How can an antibody grip a mostly helical surface where leucines lie among threonines and charged side chains? Its loops must cover the greasy parts while offering partners to any polar groups they bury. That is the problem posed by this site on a DUF721 domain-containing protein from Bacteroidales.

Target sequence: MRRQNTESIGAVITQFLREQGLEKPFLEHKVVEAWPRLLGTTVAHYTGKMEVRNGVLYVQIRSAALRSELFLCRFKLVEKLNAEVGAEVLTDIRLL

Starting antibody Fv: VH: QVQLLQSGAELVRPGSSVKISCKASGYTFTDHNMHWVKQRPGQGLEWIGQIDPKDGYIHYNGNFRDKATLTADKSSSTAYMHLSSLTSEDSAVYFCAREAEYGDDLDYWGQGTLVTVSA VL: DIQMTQSPASLSVSVGETVTITCRASENIIVGVIWYQQKQGKSPQLLVYATSNLADGVPSRFSGSGSGTQYSLKINSLQSEDFGSYYCQHYAFAQLTFGAGTKLEIK

Here is the predicted structure of the unmutated complex.
């Protein structure tokens, strides 16, 4: 395959992952990494197990008060997490 | 005994650049994000950005994205901030500050580095 | 981004008085507010974290409170070493924002 335009190494890697069926697991992992970056050390302290299934992030929150606060901004969290990853990975978050 | 020791004062001309260092000691450098804060004379605190020294991941205040570049050197436990295209508006004291492990606060601050930009 | 409106901008008070400094957020804050004290010519120092928790070594005459969009720092029985500037701060969505500061001066 010969390319007419120069592509970044990042773009080549992304295309390779897509062709191997690995892009989705890679992006889901990036979402999990983005959680503590966006929400900070207090929220990270109370965050337990996280996993993404069918566009939904399931996340354990070990504080009922914090869980309630995070629920109130759930849609903003989806927007911010997707923006941090650079892709529309999530459609919803479930706080457990 | 956490200590952040910053490089010395800089006197520079407009249009030039400067690189400020922040050497950390007394803790595991890669376990805490490092923040940079600007304070112009007689003014309040302005957040510039933060870097995770573990992997070099950065968030900037949008006002500084074209002004500041943050780096970290794990082998020397030193964070750096490079300021480019300096103007008189960049004359300030610049602090590095460590993010606490819990609570989202900046628990230890460097002594500050005075940057003076004059013709 | 969340804006922090801190008031008053400055305050002249006497030793022994009680002072309240306020910080209002433009929208609800998830994890609370942090307060710093900065004495003239020095680096800021952590005073209160998570709205109401005193940092190590901070005297009990300081207290923080608040919820939602309104937060306060109170100094009971002001001492001469308490003069300086005070800043509120929050962290949300990878952004850290300071209030404009309150300068506490001796009357």
């Amino acid at each position: 395959m010969r390319r007419q335009n120069t592509e970044s190494i990042g773009a080549v890697i992304t295309q390779f992952l897509r062709e191997q069926g690995l892009e989705k697991p890679f992006l889901e992992h990036k979402v999990v990494e983005a959680w503590p970056r966006l929400l900070g050390t207090t929220v990270a302290h109370y965050t337990g197990k996280m996993e993404v299934r069918n566009g939904v992030l399931y996340v354990q929150i070990r504080s009922a008060a914090l869980r309630s606060e995070l629920f109130l901004c759930r849609f903003k969290l989806v927007e911010k997490l997707n923006a941090e990853v650079g892709a529309e990975v999530l459609t919803d978050i479930r706080l457990l | 005994q956490v200590q952040l020791l910053q490089s010395g004062a800089e006197l520079v001309r407009p249009g030039s650049s400067v690189k400020i260092s922040c050497k950390a000691s007394g803790y595991t450098f890669t376990d805490h994000n490092m923040h940079w804060v600007k304070q112009r004379p007689g003014q309040g605190l302005e957040w510039i950005g933060q870097i995770d020294p573990k992997d070099g991941y950065i968030h900037y205040n949008g006002n500084f994205r074209d002004k500041a570049t943050l780096t970290a050197d794990k082998s020397s436990s030193t964070a750096y901030m490079h300021l480019s295209s300096l103007t008189s508006e960049d004359s300030a004291v610049y602090f590095c500050a460590r993010e606490a492990e819990y609570g989202d606060d900046l628990d230890y601050w460097g002594q500050g580095t005075l940057v003076t930009v004059s013709a | 981004d969340i804006q922090m409106t801190q008031s008053p901008a400055s305050l002249s008070v006497s030793v022994g008085e009680t002072v309240t400094i306020t910080c209002r957020a433009s929208e609800n804050i998830i994890v609370g507010v942090i307060w710093y004290q900065q004495k003239q010519g020095k680096s800021p120092q952590l005073l209160v974290y998570a709205t109401s928790n005193l940092a190590d070594g901070v005297p009990s005459r300081f207290s923080g409170s608040g919820s939602g969009t309104q937060y306060s720092l109170k100094i009971n029985s002001l001492q001469s070493e308490d003069f300086g500037s005070y800043y509120c701060q929050h962290y949300a969505f990878a952004q850290l924002t300071f209030g404009a500061g309150t300068k506490l001066e001796i009357k």

All structures and binding effects here are computed, and none has been measured. Residues are numbered sequentially along each chain, without an antibody numbering scheme. Each round mutates the working design, the best so far, and is compared with it.

Heavy-chain Y57 packs against target R37 and E84 and hydrogen-bonds to E84, while the backbone of heavy-chain G103 bonds to target T41 and T42. What happens with Y57->F and G103->N together? The variant is predicted to bind more weakly. F57 keeps only the R37 contact, and N103 loses the backbone bonds. Either loss could be responsible.

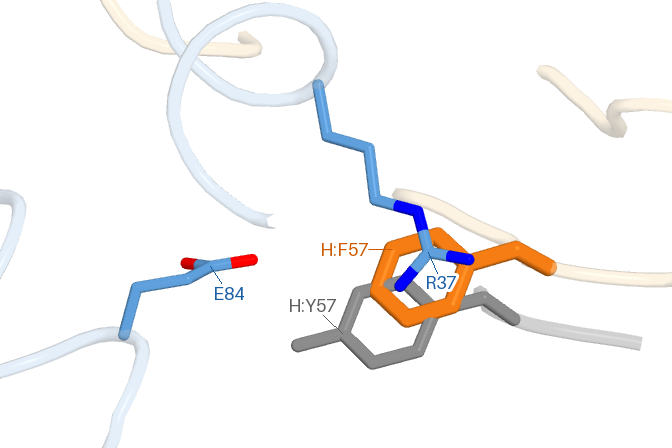
Heavy-chain Y57->F beside target R37 and E84, with the old side chain gray, the new one orange and target residues blue. Here and below, any dashes link polar atoms that lie close in one sampled model; the text follows the consensus of the predictions, so the two can differ.

Light-chain I30 rests on target L70. How does light-chain I30->N fare alongside heavy-chain Y57->E? Predicted affinity decreases sharply, and no reliable pose emerges. Plausibly, asparagine suits the leucine poorly and glutamate is repelled by E84, but the effects cannot be separated.

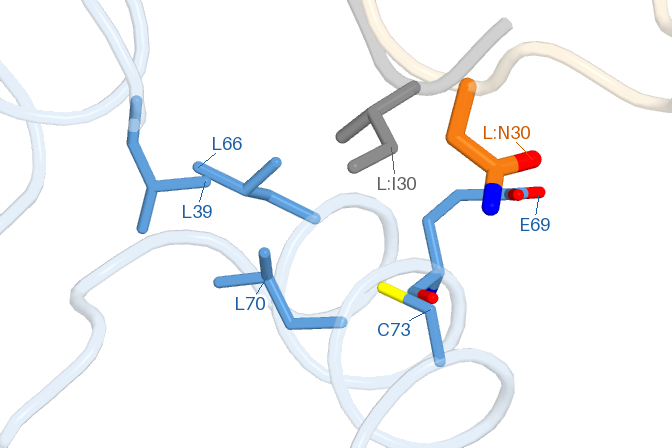
Light-chain I30->N, laid onto the earlier pose, near target L39, L66, E69, L70 and C73.

Heavy-chain E99 packs against target T41, which heavy-chain E101 only grazes. What do E99->A and E101->R do? Predicted affinity decreases. A99 has no steady contact, R101 remains peripheral, and heavy-chain D104 loses its backbone bond to T41. The loop may sit less well after these changes in size and charge.

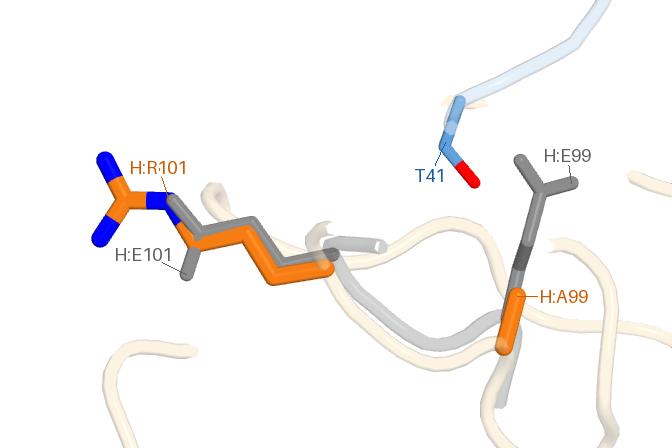
Heavy-chain E99->A and E101->R near target T41.

Light-chain F93 lies against target K76, L77 and K80, and its backbone bonds to that of target L38. What follows from F93->Q alone? The variant is predicted to bind far more weakly, with no dependable pose. Leucine and the hydrocarbon stems of lysines form a greasy surface, probably a poor match for an amide.

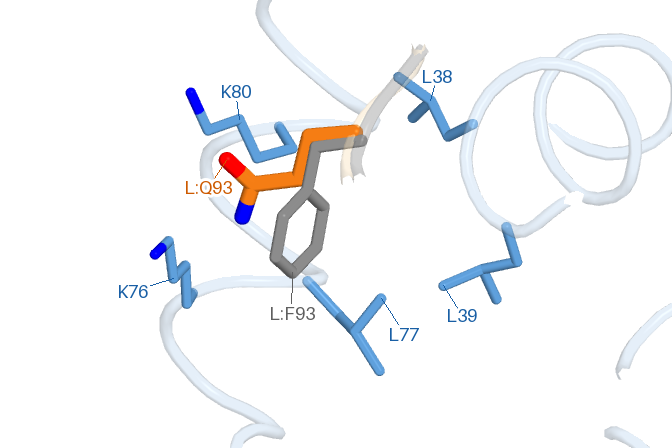
Light-chain F93->Q, laid onto the earlier pose, with target L38, L39, K76, L77 and K80.

Heavy-chain D104 packs on target G40 and hydrogen-bonds to T41 and T42, including their backbone. What if D104->E accompanies light-chain F93->L? Predicted affinity decreases. L93 covers the same patch but loses the backbone bond to L38, and E104 keeps only part of the threonine network. Preserving chemical class apparently does not preserve fit.

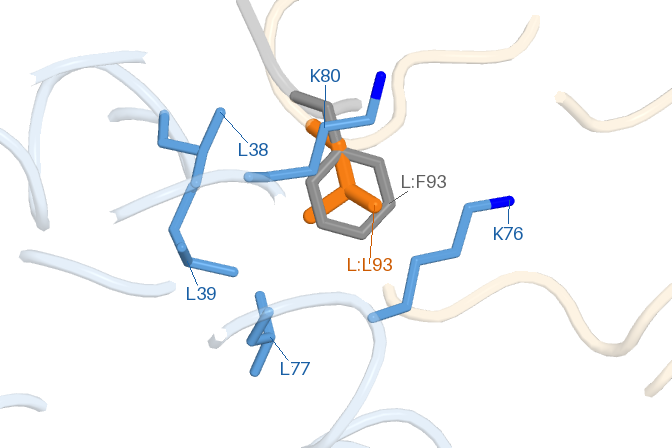
Light-chain F93->L with target L38, L39, K76, L77 and K80.

Heavy-chain A100 hardly reaches target T41. What does A100->G do? The variant is predicted to bind more tightly and becomes the working design. G100 is just as peripheral, so contacts do not explain the gain. Glycine may let the loop settle more comfortably.

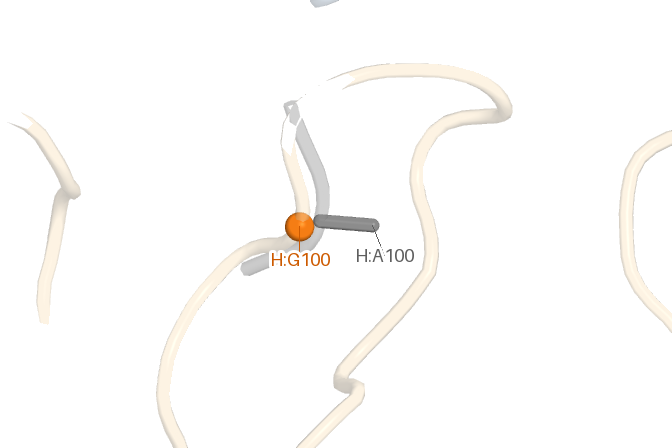
Heavy-chain A100->G, with no target residue close enough to draw.

And heavy-chain G103->S, where the backbone bonds to target T41 and T42? Predicted affinity decreases. S103 loses those bonds, and neighboring heavy-chain Y102 comes away from T42. Even a small side chain seems to disturb this stretch of loop.

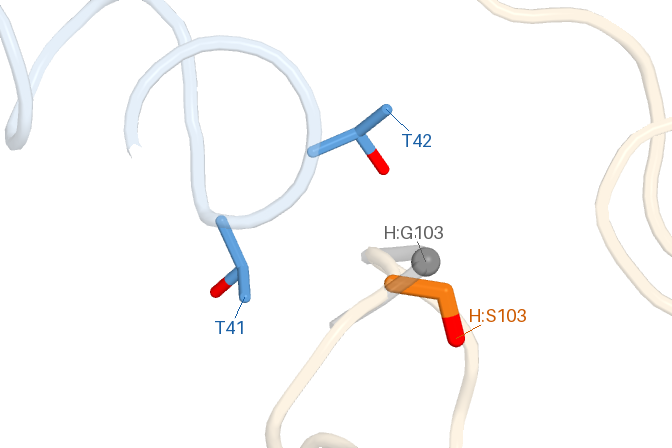
Heavy-chain G103->S beside target T41 and T42.

Light-chain Y91 packs on target L39 and G40 and bonds to the backbone of R37. What comes of Y91->G with heavy-chain Y57->F, at the contact with target R37 and E84? The pair is predicted to bind much more weakly, and its pose is uncertain. Losing a whole ring and both hydroxyls probably removes packing and hydrogen bonding together.

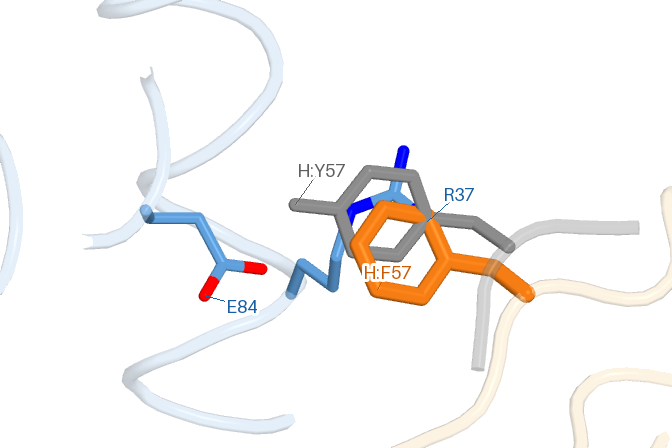
Heavy-chain Y57->F with target R37 and E84.

Heavy-chain Y102 packs against target T42 and H45, while light-chain F93 now covers target L39 as well as K76, L77 and K80. How do Y102->F and F93->W fare? Predicted affinity increases, and both join the working design. F102 also reaches target Y46, and W93 adds target C73 while keeping its backbone bond. Broader aromatic packing is a likely reason, though neither mutation is tested alone.

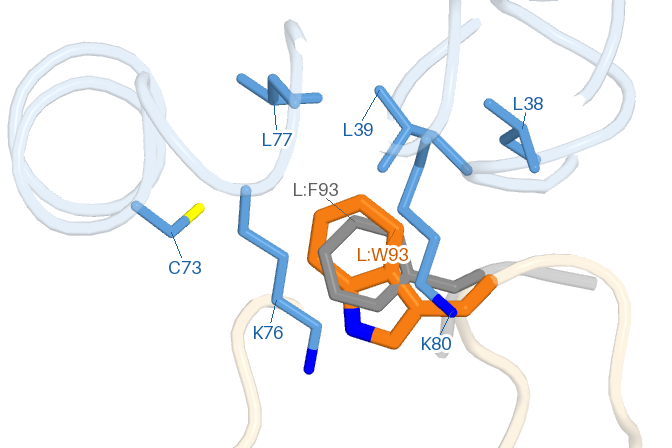
Light-chain F93->W with target L38, L39, C73, K76, L77 and K80.

What does heavy-chain G103->L do at the glycine bonded to target T41 and T42? Predicted affinity decreases steeply. The backbone bond to T41 survives, but the one to T42 goes, and heavy-chain F102 leaves target T42 and Y46. The added bulk probably displaces the loop.

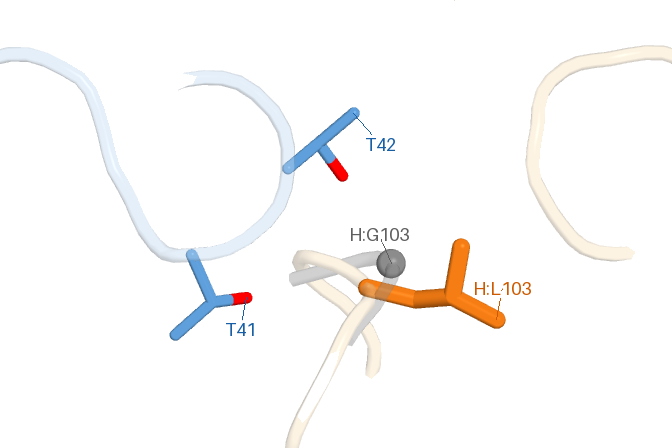
Heavy-chain G103->L beside target T41 and T42.

Heavy-chain D104 holds target T41 and T42, and light-chain Y91 meets target R37, L39 and G40. What about D104->E with Y91->S? This variant is predicted to bind far more weakly. E104 merely brushes the target, S91 makes no lasting contact, and heavy-chain F102 loses packing. Both residues originally flank G40, so changing them together may loosen the center of the interface.

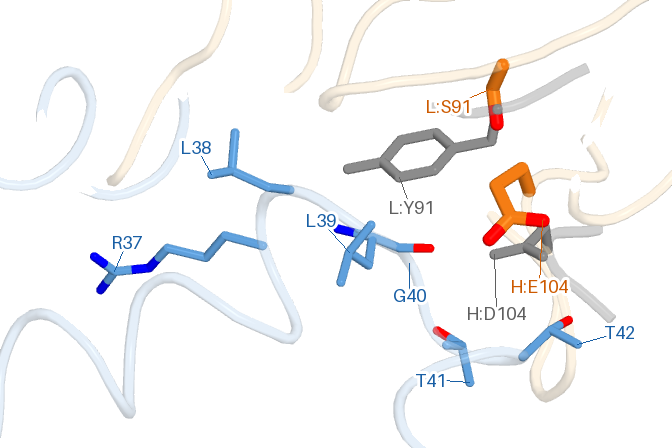
Heavy-chain D104->E and light-chain Y91->S along target R37 through T42.

Light-chain E27 forms a salt bridge with target K76, and light-chain A94 both packs against target L38 and bonds to its backbone. How do E27->Q and A94->G compare? Predicted affinity decreases. Neutral Q27 loses the bridge, while G94 keeps the backbone bond but loses the packing. Either the charge or the methyl group could matter.

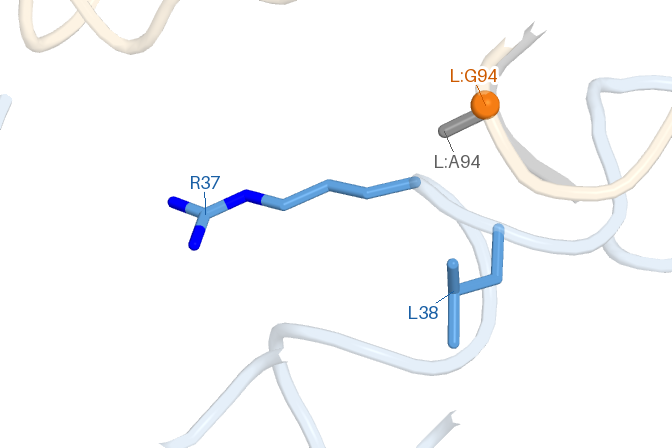
Light-chain A94->G beside target R37 and L38.

What happens with heavy-chain E99->T and G103->Q, where glutamate packs on target T41 and glycine bonds to T41 and T42? The variant is predicted to bind more weakly. Both new residues scarcely meet the target, and heavy-chain F102 again leaves target T42 and Y46. This resembles the other G103 replacements, although T99 may contribute.

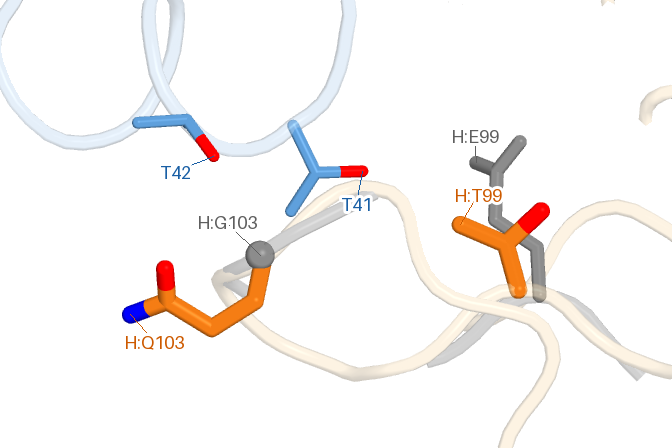
Heavy-chain E99->T and G103->Q near target T41 and T42.

Heavy-chain Y57 now packs on target R37 and bonds to E84, while light-chain A92 only skims target L38. What do Y57->W and A92->L bring? The pair is predicted to bind more tightly and enters the working design. W57 packs on both R37 and E84 and keeps a bond to E84, as its ring NH allows. L92 stays marginal. Heavy-chain D52 gains a salt bridge with R37, although heavy-chain D55 nears the like-charged target E33, heavy-chain H59 loses its E84 bond and light-chain W93 leaves C73. Better engagement of R37 and E84 may outweigh these costs, but the credit cannot be assigned to one mutation.

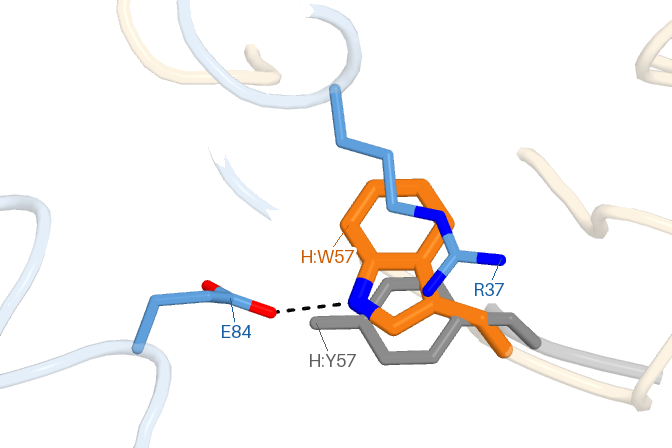
Heavy-chain Y57->W with target R37 and E84.

Heavy-chain W57 spans target R37 and E84, and heavy-chain F102 covers target T42, H45 and Y46. What results from W57->Y with F102->D? Predicted affinity decreases. Y57 keeps the tryptophan's contacts, but D102 gives up the ring's packing, and the heavy-chain D52 salt bridge disappears. The lost packing is a plausible cause, though the reversion may share it.

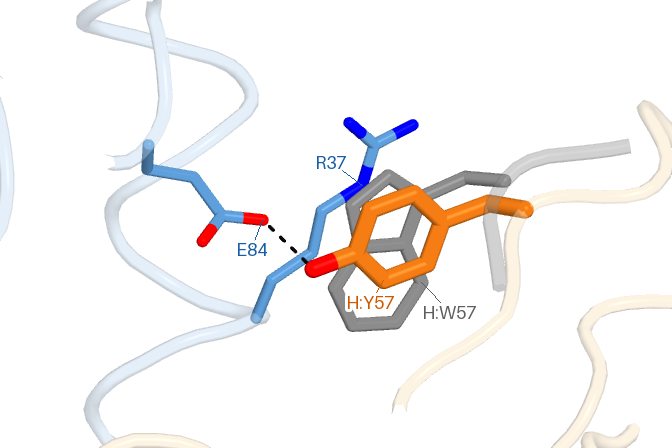
Heavy-chain W57->Y with target R37 and E84.

What does heavy-chain D104->E do by itself, where aspartate meets target G40, T41 and T42? It is predicted to bind more weakly. E104 retains only a bond to T42, and heavy-chain E99, F102 and G103 each lose contact in places. Since the charge is unchanged, the extra methylene probably spoils the geometry.

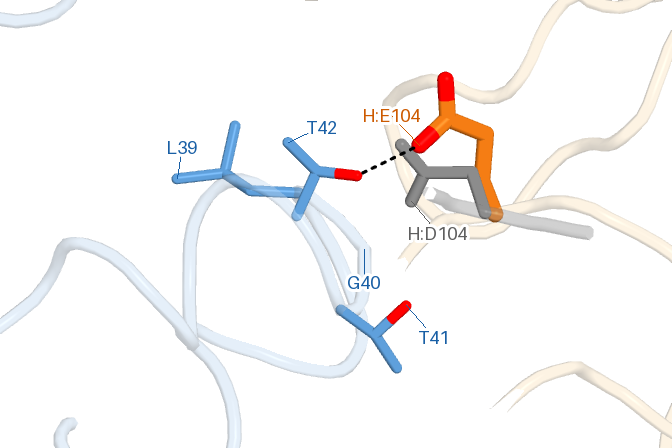
Heavy-chain D104->E with target L39, G40, T41 and T42.

The best design overall carries heavy-chain Y57->W, A100->G and Y102->F with light-chain A92->L and F93->W. It is predicted to bind far more tightly than the start, with a confidently modelled interface.

Final design: VH: QVQLLQSGAELVRPGSSVKISCKASGYTFTDHNMHWVKQRPGQGLEWIGQIDPKDGWIHYNGNFRDKATLTADKSSSTAYMHLSSLTSEDSAVYFCAREGEFGDDLDYWGQGTLVTVSA VL: DIQMTQSPASLSVSVGETVTITCRASENIIVGVIWYQQKQGKSPQLLVYATSNLADGVPSRFSGSGSGTQYSLKINSLQSEDFGSYYCQHYLWAQLTFGAGTKLEIK

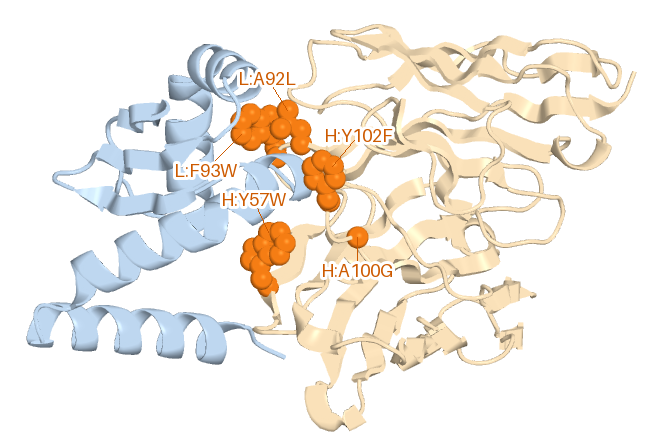
The final complex, with the target pale blue, the binder pale orange and side chains that differ from the start as orange spheres.

So what does this target want? At target G40, T41 and T42, the predictions favor a closely fitted heavy-chain loop, with glycine at 100 and 103 and a short aspartate at 104. Around it they favor aromatics: light-chain W93 on target L39, K76, L77 and K80, light-chain Y91 on L39 and G40, and heavy-chain F102 on T42, H45 and Y46. Target R37 and E84 appear to suit a hydrogen-bonding ring at heavy-chain 57, with heavy-chain D52 and D55 balancing the arginine.

Evidence from paired mutations more tentatively supports keeping heavy-chain E99 and light-chain E27, I30 and A94. The predictions argue against adding a side chain at heavy-chain 103, lengthening heavy-chain 104, or trading the interface rings for small or polar residues.